# A nanobody against a bacterial DUF5615 domain-containing protein

The starting design is a nanobody that sits against a helix and a neighbouring strand of its target, a bacterial DUF5615 domain-containing protein. All structures and binding effects described here are inferred by computation, not observed in experiments.

Target: MTTIWVDAHLSPAIATWITITFSITALALRDLGLRDAEDAEIFQAAKAQGVILMTKDSDFVDLVDRLGSPPQIIWLTCGNTSNARLKEILSVTLPEALKLLRSGEALVEITGN

Starting design: QVQLQESGGGLVQPGGSLRLSCAASGFTVSDYTMSWVRQAPGEGREWVSDIDPDLGETYYADSVKGRFTIARDNVKNTLYLLMDSLKSDDTAVYYCARLDITPGRRISVDYWGQGTQVTVSS

Structure prediction before any mutation:
């Protein structure tokens, strides 16, 4: 039911870690063959599958503002961080983000500070 | 001056129990989502439990469900983690954390405690 697509600017290792740690499906865009796709193409694919898109790119925030959900967006604004630091942030914040998305939010922003 | 200070850790045998405390100052604990997070040696941080603001709905990681209870005392402004049926793989430093959920559904961890060590060994 809940599936997260992890943007190509994030390491595929983040998708694997999310899947193991939170027992949900997370897939890297790189592994879906969407690495070089335009933002609008990615958005439409995510809409068709009704997934949550995890991204640092504000273009997807702009898209969901204009076009509505689905997809839902987890917008990461924690800056240029290591994978280890991102995992620290997500280990605490992702459970809450998922609760808000399941309650009907179209967009949740996760920041590091 | 927001501060979080954990206490109550220690050495305990498997099957034993501990109560961790997180004394908070500079804010009211019932106004925020509060979390317990743990970090075992050589591992990343692992979410353990949340308690939501106001009515205080509680959530648990699968690894601790049925064994751990998160609670708060609004008079003492203190968050608790009651740990029962402790196992060796519960050995970790336990941190409390305050989540900031602002208008527009922005989520961050804005304050961490210093941590308290729990060691489960025979």
């Amino acid at each position: 039911m809940t599936t997260i697509w992890v943007d190509a600017h994030l390491s595929p290792a983040i998708a694997t870690w999310i899947t193991i740690t939170f027992s949900i499906t997370a897939l890297a865009l790189r592994d879906l063959g969407l690495r070089d796709a335009e933002d609008a193409e990615i958005f439409q694919a995510a809409k068709a599958q009704g997934v949550i898109l995890m991204t640092k790119d504000s273009d997807f925030v702009d898209l969901v503002d204009r076009l509505g959900s689905p997809p839902q967006i987890i917008w990461l604004t924690c800056g240029n961080t290591s994978n280890a630091r991102l995992k620290e942030i997500l280990s605490v914040t992702l459970p809450e983000a998922l609760k808000l998305l399941r309650s009907g939010e179209a967009l949740v922003e996760i920041t590091g500070n | 001056q927001v501060q979080l200070q954990e206490s109550g850790g220690g050495l305990v045998q498997p099957g034993g129990s501990l109560r961790l405390s997180c004394a908070a100052s500079g804010f009211t604990v019932s106004d925020y989502t509060m979390s317990w997070v743990r970090q075992a040696p050589g591992e990343g941080r692992e979410w353990v439990s949340d308690i939501d603001p106001d009515l205080g709905e509680t959530y648990y990681a699968d690894s601790v469900k049925g064994r751990f209870t998160i609670a708060r005392d609004n008079v003492k402004n203190t968050l608790y983690l009651l740990m029962d049926s402790l196992k060796s793989d519960d050995t970790a430093v336990y941190y409390c954390a305050r989540l900031d959920i602002t208008p527009g559904r922005r989520i961050s961890v804005d304050y961490w405690g210093q941590g308290t060590q729990v060691t489960v060994s025979s």

Numbering is sequential along each chain, and every mutation is in the binder.

The binder's CDR3 loop pairs with the target strand through backbone hydrogen bonds from Arg105 and Ile107, while its Arg105 and Arg106 form salt bridges with target Glu105 and Glu109, respectively. On the helix, target Val92 is surrounded by binder Val37, Leu99, Val109 and Trp112. Further along, CDR2 faces target Glu96 and Lys99.

Each mutant is compared with the reference, the best design up to that point.

## 1. Valine in place of Leu99

Leu99, in CDR3, rests against target Val92 and Glu96. The substitution is predicted to be about neutral for affinity, and leucine stays. The mutant cannot be placed reliably, so the shorter side chain's contacts are uncertain.

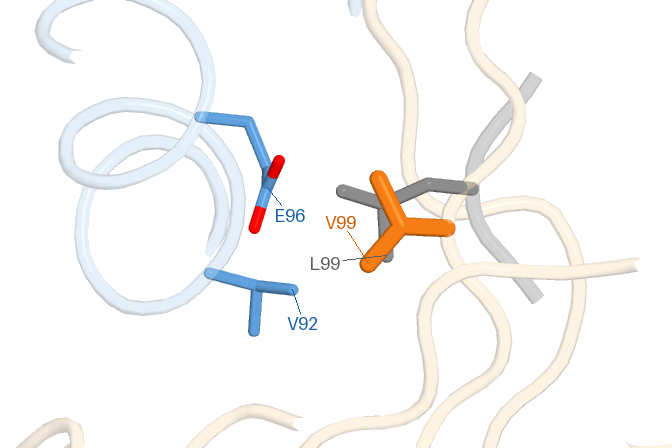
Valine (orange) in place of Leu99 (gray), with target Val92 and Glu96 (blue). Dashes in these pictures mark polar contacts in a single prediction; the discussion ignores those that don't recur across predictions.

## 2. Histidine in place of Ile107

Ile107 lies among target Thr93, Glu96, Ala97, Leu100 and Val108. The prediction classes this mutation as affinity-reducing, and it is dropped. No dependable binding geometry emerges, but a polar ring plausibly suits this largely nonpolar groove poorly.

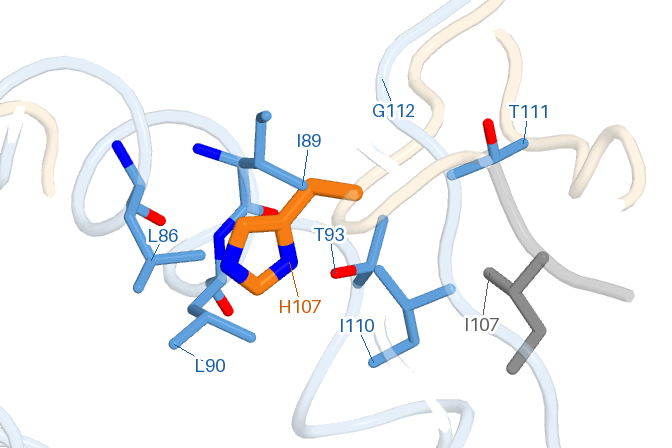
Histidine in place of Ile107, overlaid on the reference pose, with target residues including Ile89, Thr93 and Ile110.

## 3. Threonine in place of Ser108

Ser108, in CDR3, touches target Thr111. For predicted binding, the mutation is inconsequential, and serine remains. Threonine keeps the contact and hydrogen-bonds to that residue's backbone and side chain, while binder Arg45 gains a hydrogen bond to target Ser91. These additions bring no evident advantage.

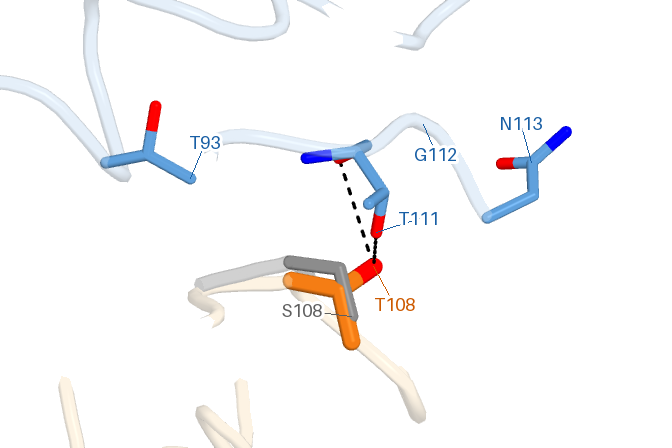
Threonine in place of Ser108, with target Thr93, Thr111, Gly112 and Asn113.

## 4. Tyrosine in place of Ile107

Ile107 fills the groove between helix and strand, its backbone bonded to target Glu109 and Thr111. Versus the reference, the mutant is predicted to bind worse and is set aside. Its placement is uncertain. Taken with histidine, the result suggests that the groove prefers an aliphatic side chain to a ring.

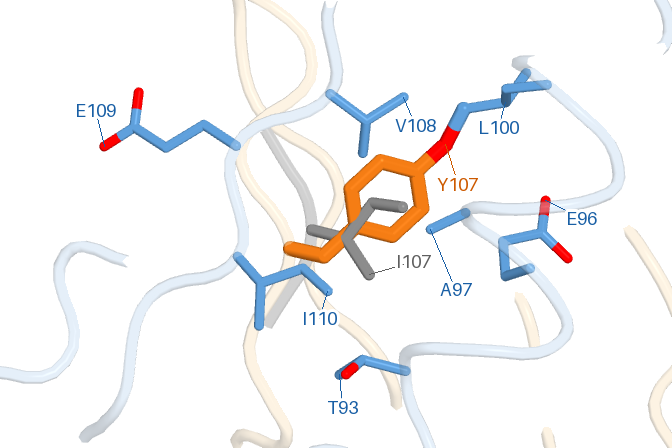
Tyrosine in place of Ile107, with target residues including Thr93, Ala97, Leu100 and Val108.

## 5. Valine in place of Ile101

This mutation shortens a CDR3 side chain that leans on target Glu96. The binder's modelled grip is thereby tightened, and the mutant becomes the reference. Valine touches the same residue, so the contacts do not explain the gain.

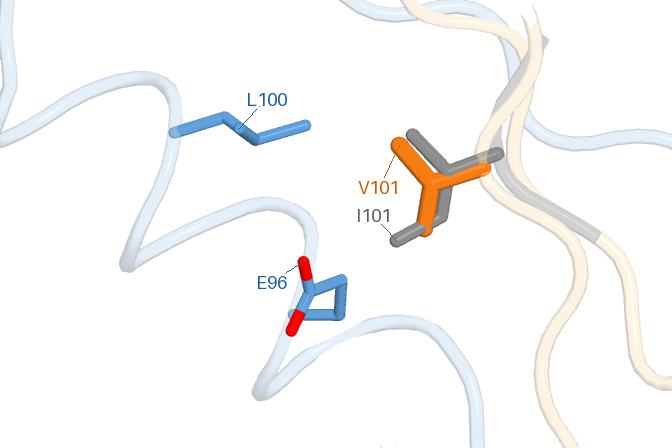
Valine in place of Ile101, with target Glu96 and Leu100.

## 6. Tyrosine in place of Leu99

Leu99 contacts target Val92 and Glu96. The substitution leaves computed affinity about unchanged and is not adopted. Tyrosine retains both contacts and hydrogen-bonds to the backbone of target Val92, but binder Arg45 and Ser108 lose their packing against target Glu88 and Thr111, respectively. Gains and losses may cancel.

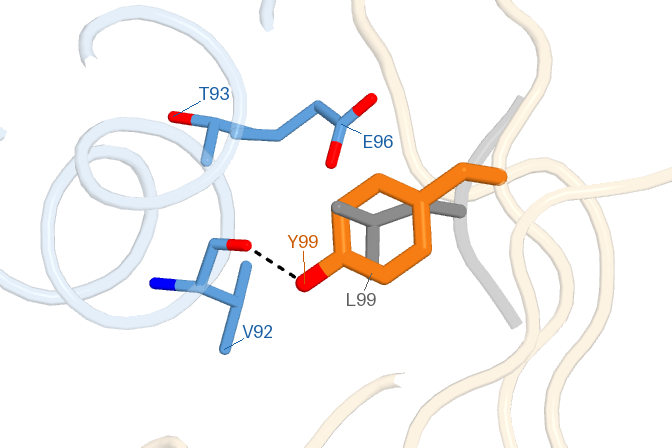
Tyrosine in place of Leu99, with target Val92, Thr93 and Glu96.

## 7. Glycine in place of Asp54

Asp54, in CDR2, has no lasting contact with the target. The mutation is computed to be affinity-neutral, and aspartate stays. Glycine finds no partner either, consistent with a position outside the interface.

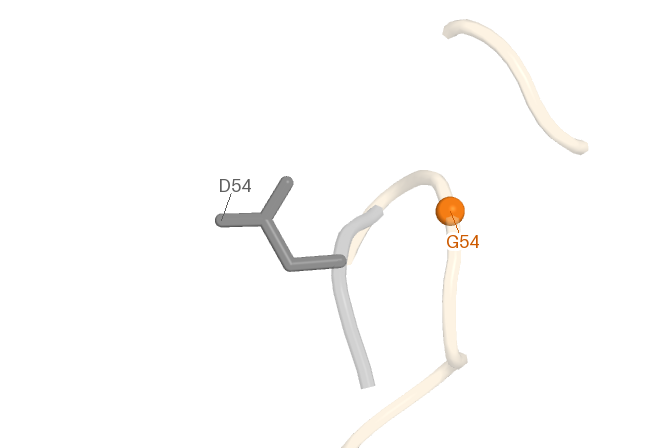
Glycine in place of Asp54, with no target residue near enough to show.

## 8. Asparagine in place of Asp100

Asp100 lies in CDR3 without engaging the target steadily. For predicted binding, the mutation is beneficial, and it joins Val101 in the reference. Asparagine makes no steady contact either. Removing a negative charge may ease the approach to a glutamate-rich site, although no direct interaction shows this.

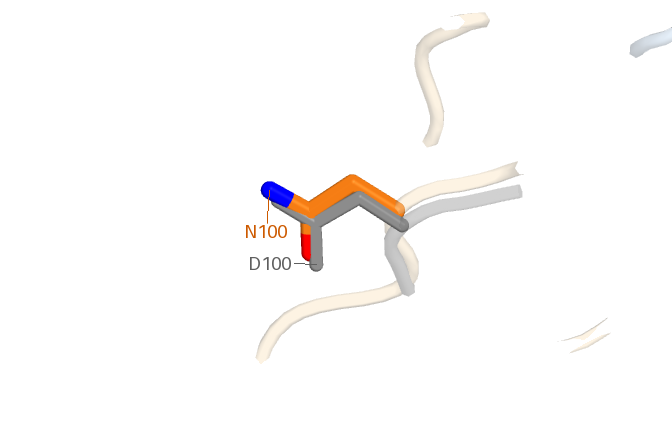
Asparagine in place of Asp100, with no target residue in range.

## 9. Histidine in place of Ala97

Binder Ala97, at the base of CDR3, only grazes target Val92. Versus the reference, the mutant is expected to bind far worse, and alanine is kept. The model yields no reliable arrangement. A ring may be too large here, crowding the binder residues around target Val92.

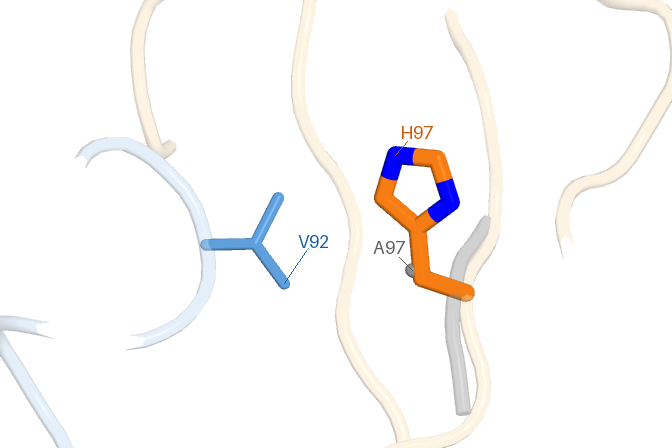
Histidine in place of binder Ala97, with target Val92.

## 10. Leucine in place of Asp110

The mutation removes a CDR3 carboxylate that brushes target Asn113. The predicted grip loosens, so the reference stands. Leucine makes the same marginal contact, which leaves the loss unexplained; aspartate may help to shape the loop.

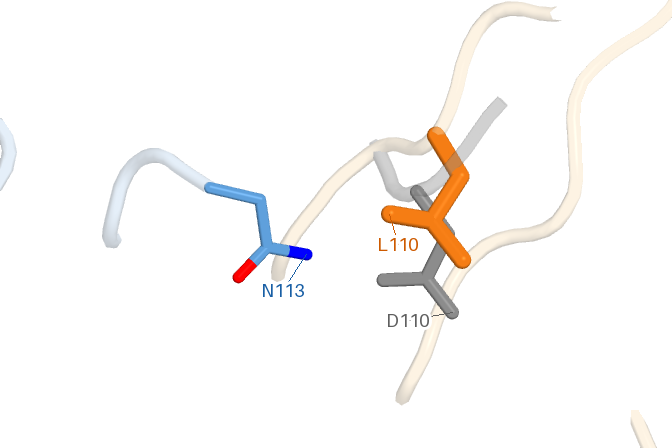
Leucine in place of Asp110, with target Asn113.

## 11. Serine in place of Gly104

Gly104 precedes the strand-pairing segment of CDR3 and has no persistent target contact. The substitution greatly enhances predicted affinity and is carried forward with Asn100 and Val101. Serine also lacks a steady partner, but neighbouring Arg105 now packs against target Leu100. Being less flexible than glycine, serine may hold the loop in a shape suited to binding.

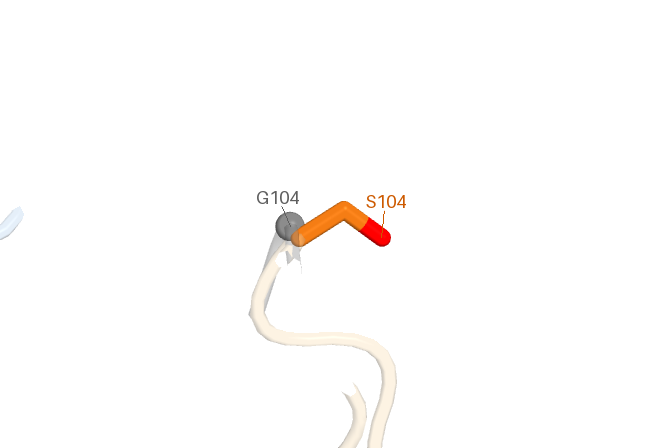
Serine in place of Gly104, with no target residue close enough to draw.

## 12. Tyrosine in place of Ser35

Ser35, in CDR1, scarcely reaches target Val92. The mutation is modelled as strongly affinity-reducing and is discarded. Tyrosine packs against that valine and hydrogen-bonds to its backbone, but binder Arg45 loses the packing and salt bridge it has with target Glu88 in the reference. Binder Asp50 also moves away from target Glu96, suggesting that the ring shifts the whole binder.

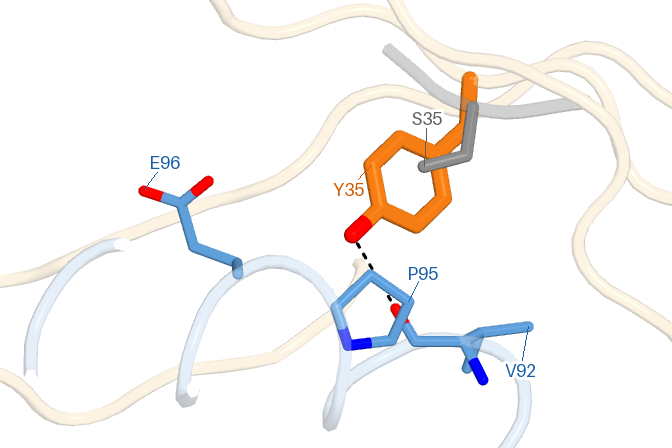
Tyrosine in place of Ser35, with target Val92, Pro95 and Glu96.

## 13. Arginine in place of Tyr59

Tyr59, in CDR2, lies against target Lys99. For computed binding, the mutation makes little difference, and tyrosine stays. Arginine adds a salt bridge to target Glu96 and a hydrogen bond to the backbone of target Pro95, but packs its positive charge beside the lysine. Binder Asp50 loses a salt bridge to that lysine, and binder Ile107 loses contact with target Val108. The trade appears even.

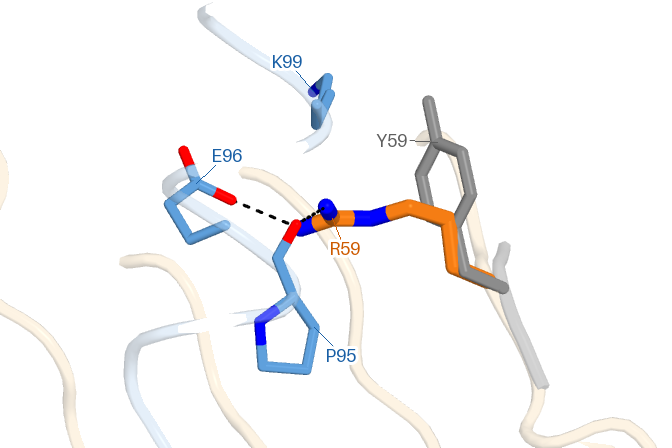
Arginine in place of Tyr59, with target Pro95, Glu96 and Lys99.

## 14. Asparagine in place of Arg106

Arg106 lies across target Glu109 and Thr111, forming a salt bridge with the glutamate. Against the reference, the mutant is predicted to bind far worse, and arginine is retained. Asparagine still touches the glutamate but loses the salt bridge and the threonine contact. Charge and reach may both matter.

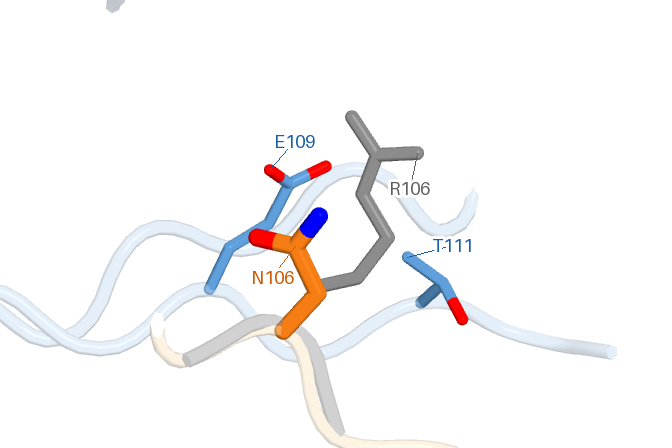
Asparagine in place of Arg106, with target Glu109 and Thr111.

## 15. Histidine in place of Tyr59

A smaller ring replaces the one resting on target Lys99. The modelled grip stays much as it was, and the reference is unchanged. Histidine preserves the packing and adds a hydrogen bond to the lysine, apparently serving about as well as tyrosine.

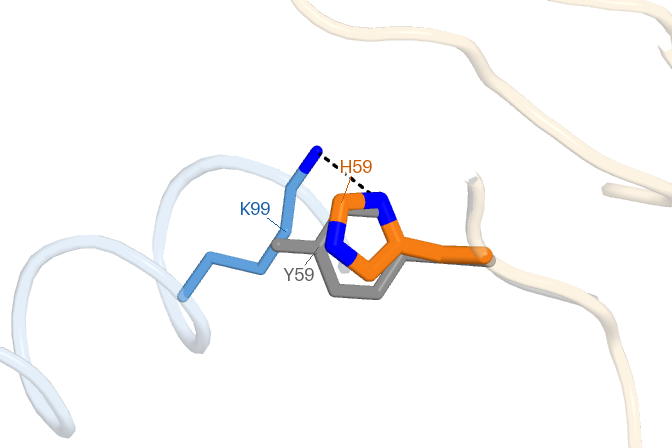
Histidine in place of Tyr59, with target Lys99.

## 16. Asparagine in place of Asp50

In the reference, Asp50 of CDR2 forms a salt bridge with target Lys99 but lies near the like charge of target Glu96. The substitution enhances predicted affinity and enters the reference. Asparagine gives up the bridge and only skims the glutamate. Relief of repulsion probably outweighs the lost attraction.

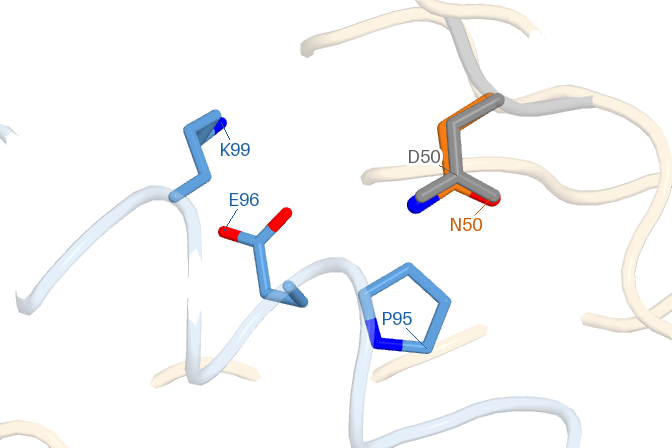
Asparagine in place of Asp50, with target Pro95, Glu96 and Lys99.

## 17. Histidine in place of Ser108

Ser108 sits against target Thr111. The mutation is computed to be affinity-reducing and is not kept. Histidine maintains that contact and also reaches target Asn113, so the contacts alone do not explain the decline. Since threonine is tolerated, size may be the limit.

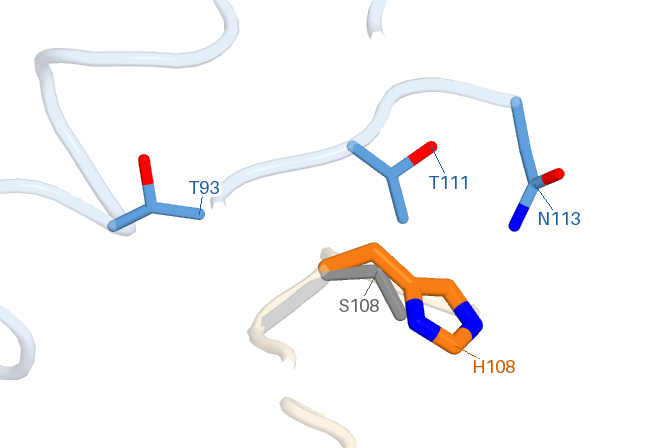
Histidine in place of Ser108, with target Thr93, Thr111 and Asn113.

## 18. Tryptophan in place of Tyr59

Tyr59 still rests on target Lys99. For predicted binding, the mutation is harmful, and tyrosine remains. Tryptophan touches the same lysine, with no contact change to account for the loss. Its broad double ring may fit less easily than arginine or histidine, though those mutants still carried binder Asp50.

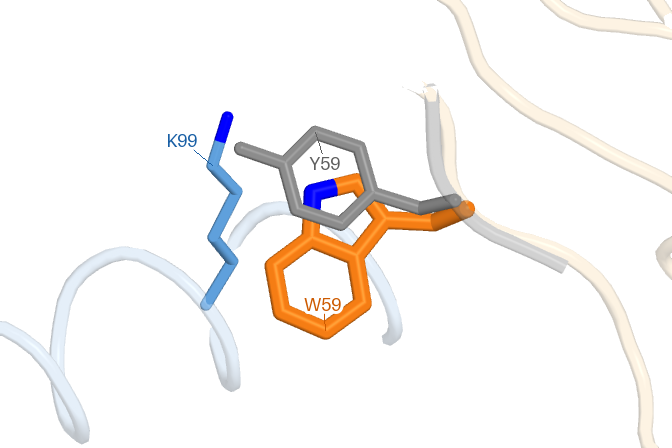
Tryptophan in place of Tyr59, with target Lys99.

## 19. Methionine in place of Asp52

Asp52, in CDR2, forms a salt bridge with target Lys99 while lying close to the negative charge of target Glu96. Versus the reference, the mutant is expected to bind far worse, and aspartate stays.

Methionine packs against target Pro95 and Glu96 without the bridge, and the interface rearranges. Binder Thr33 gains a hydrogen bond to target Glu96, and binder Trp47 moves from target Pro95 to Ser91 and Val92. Binder Val37 leaves target Val92, and binder Arg45 loses its salt bridge to target Glu88. The aspartate may help keep the binder aligned on the helix.

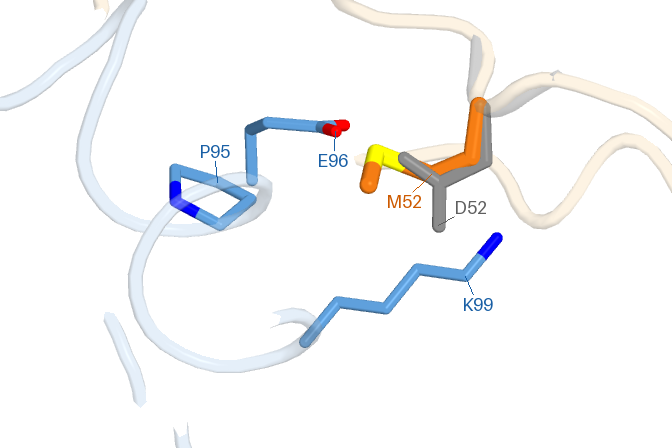
Methionine in place of Asp52, with the reference binder overlaid on the mutant's pose beside target Pro95, Glu96 and Lys99.

## The resulting design

The best design is mutant 16, with asparagine in place of both Asp50 and Asp100, valine in place of Ile101, and serine in place of Gly104. It is predicted to bind far better than the start, and its interface is modelled with confidence.

Final design: QVQLQESGGGLVQPGGSLRLSCAASGFTVSDYTMSWVRQAPGEGREWVSNIDPDLGETYYADSVKGRFTIARDNVKNTLYLLMDSLKSDDTAVYYCARLNVTPSRRISVDYWGQGTQVTVSS

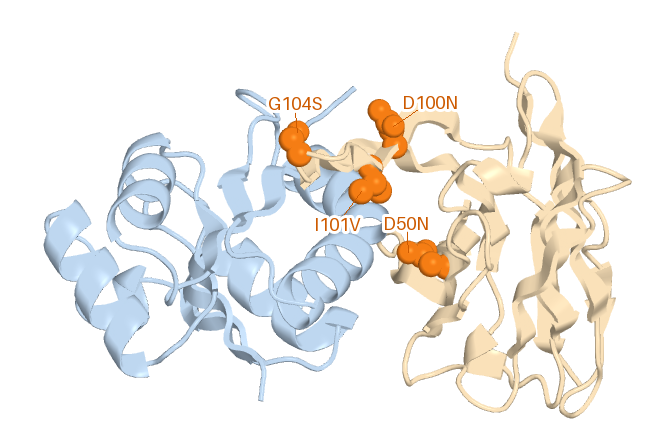
The whole complex, with the target pale blue, the binder pale orange, and binder Asn50, Asn100, Val101 and Ser104 as orange spheres.

## What this target wants from a binder

Along the target strand, the predictions favor backbone pairing with CDR3 and an aliphatic side chain, binder Ile107, in the adjacent groove. Binder Arg105 and Arg106 place long, positive side chains beside the target's glutamates, although only Arg105 retains its salt bridge in the final model. Serine is strongly preferred to glycine at binder position 104, and position 108 does best when small.

Along the helix, the favored design encloses target Val92 with binder Val37, Leu99, Val109 and Trp112, and rests binder Trp47 on target Pro95. Salt bridges flank this patch, from binder Arg45 to target Glu88 and from binder Asp52 to target Lys99. The predictions prefer neutral asparagine at binder positions 50 and 100 and valine at 101. Position 99 also tolerates valine or tyrosine, and position 59 arginine or histidine.

The predictions argue against rings at binder positions 35, 97, 107 and 108, tryptophan at 59, a short neutral residue at 106, and hydrophobic replacements for Asp52 or Asp110. They favor modest adjustments of size, charge and flexibility around the existing interface, while added hydrogen bonds are a poor guide to predicted affinity.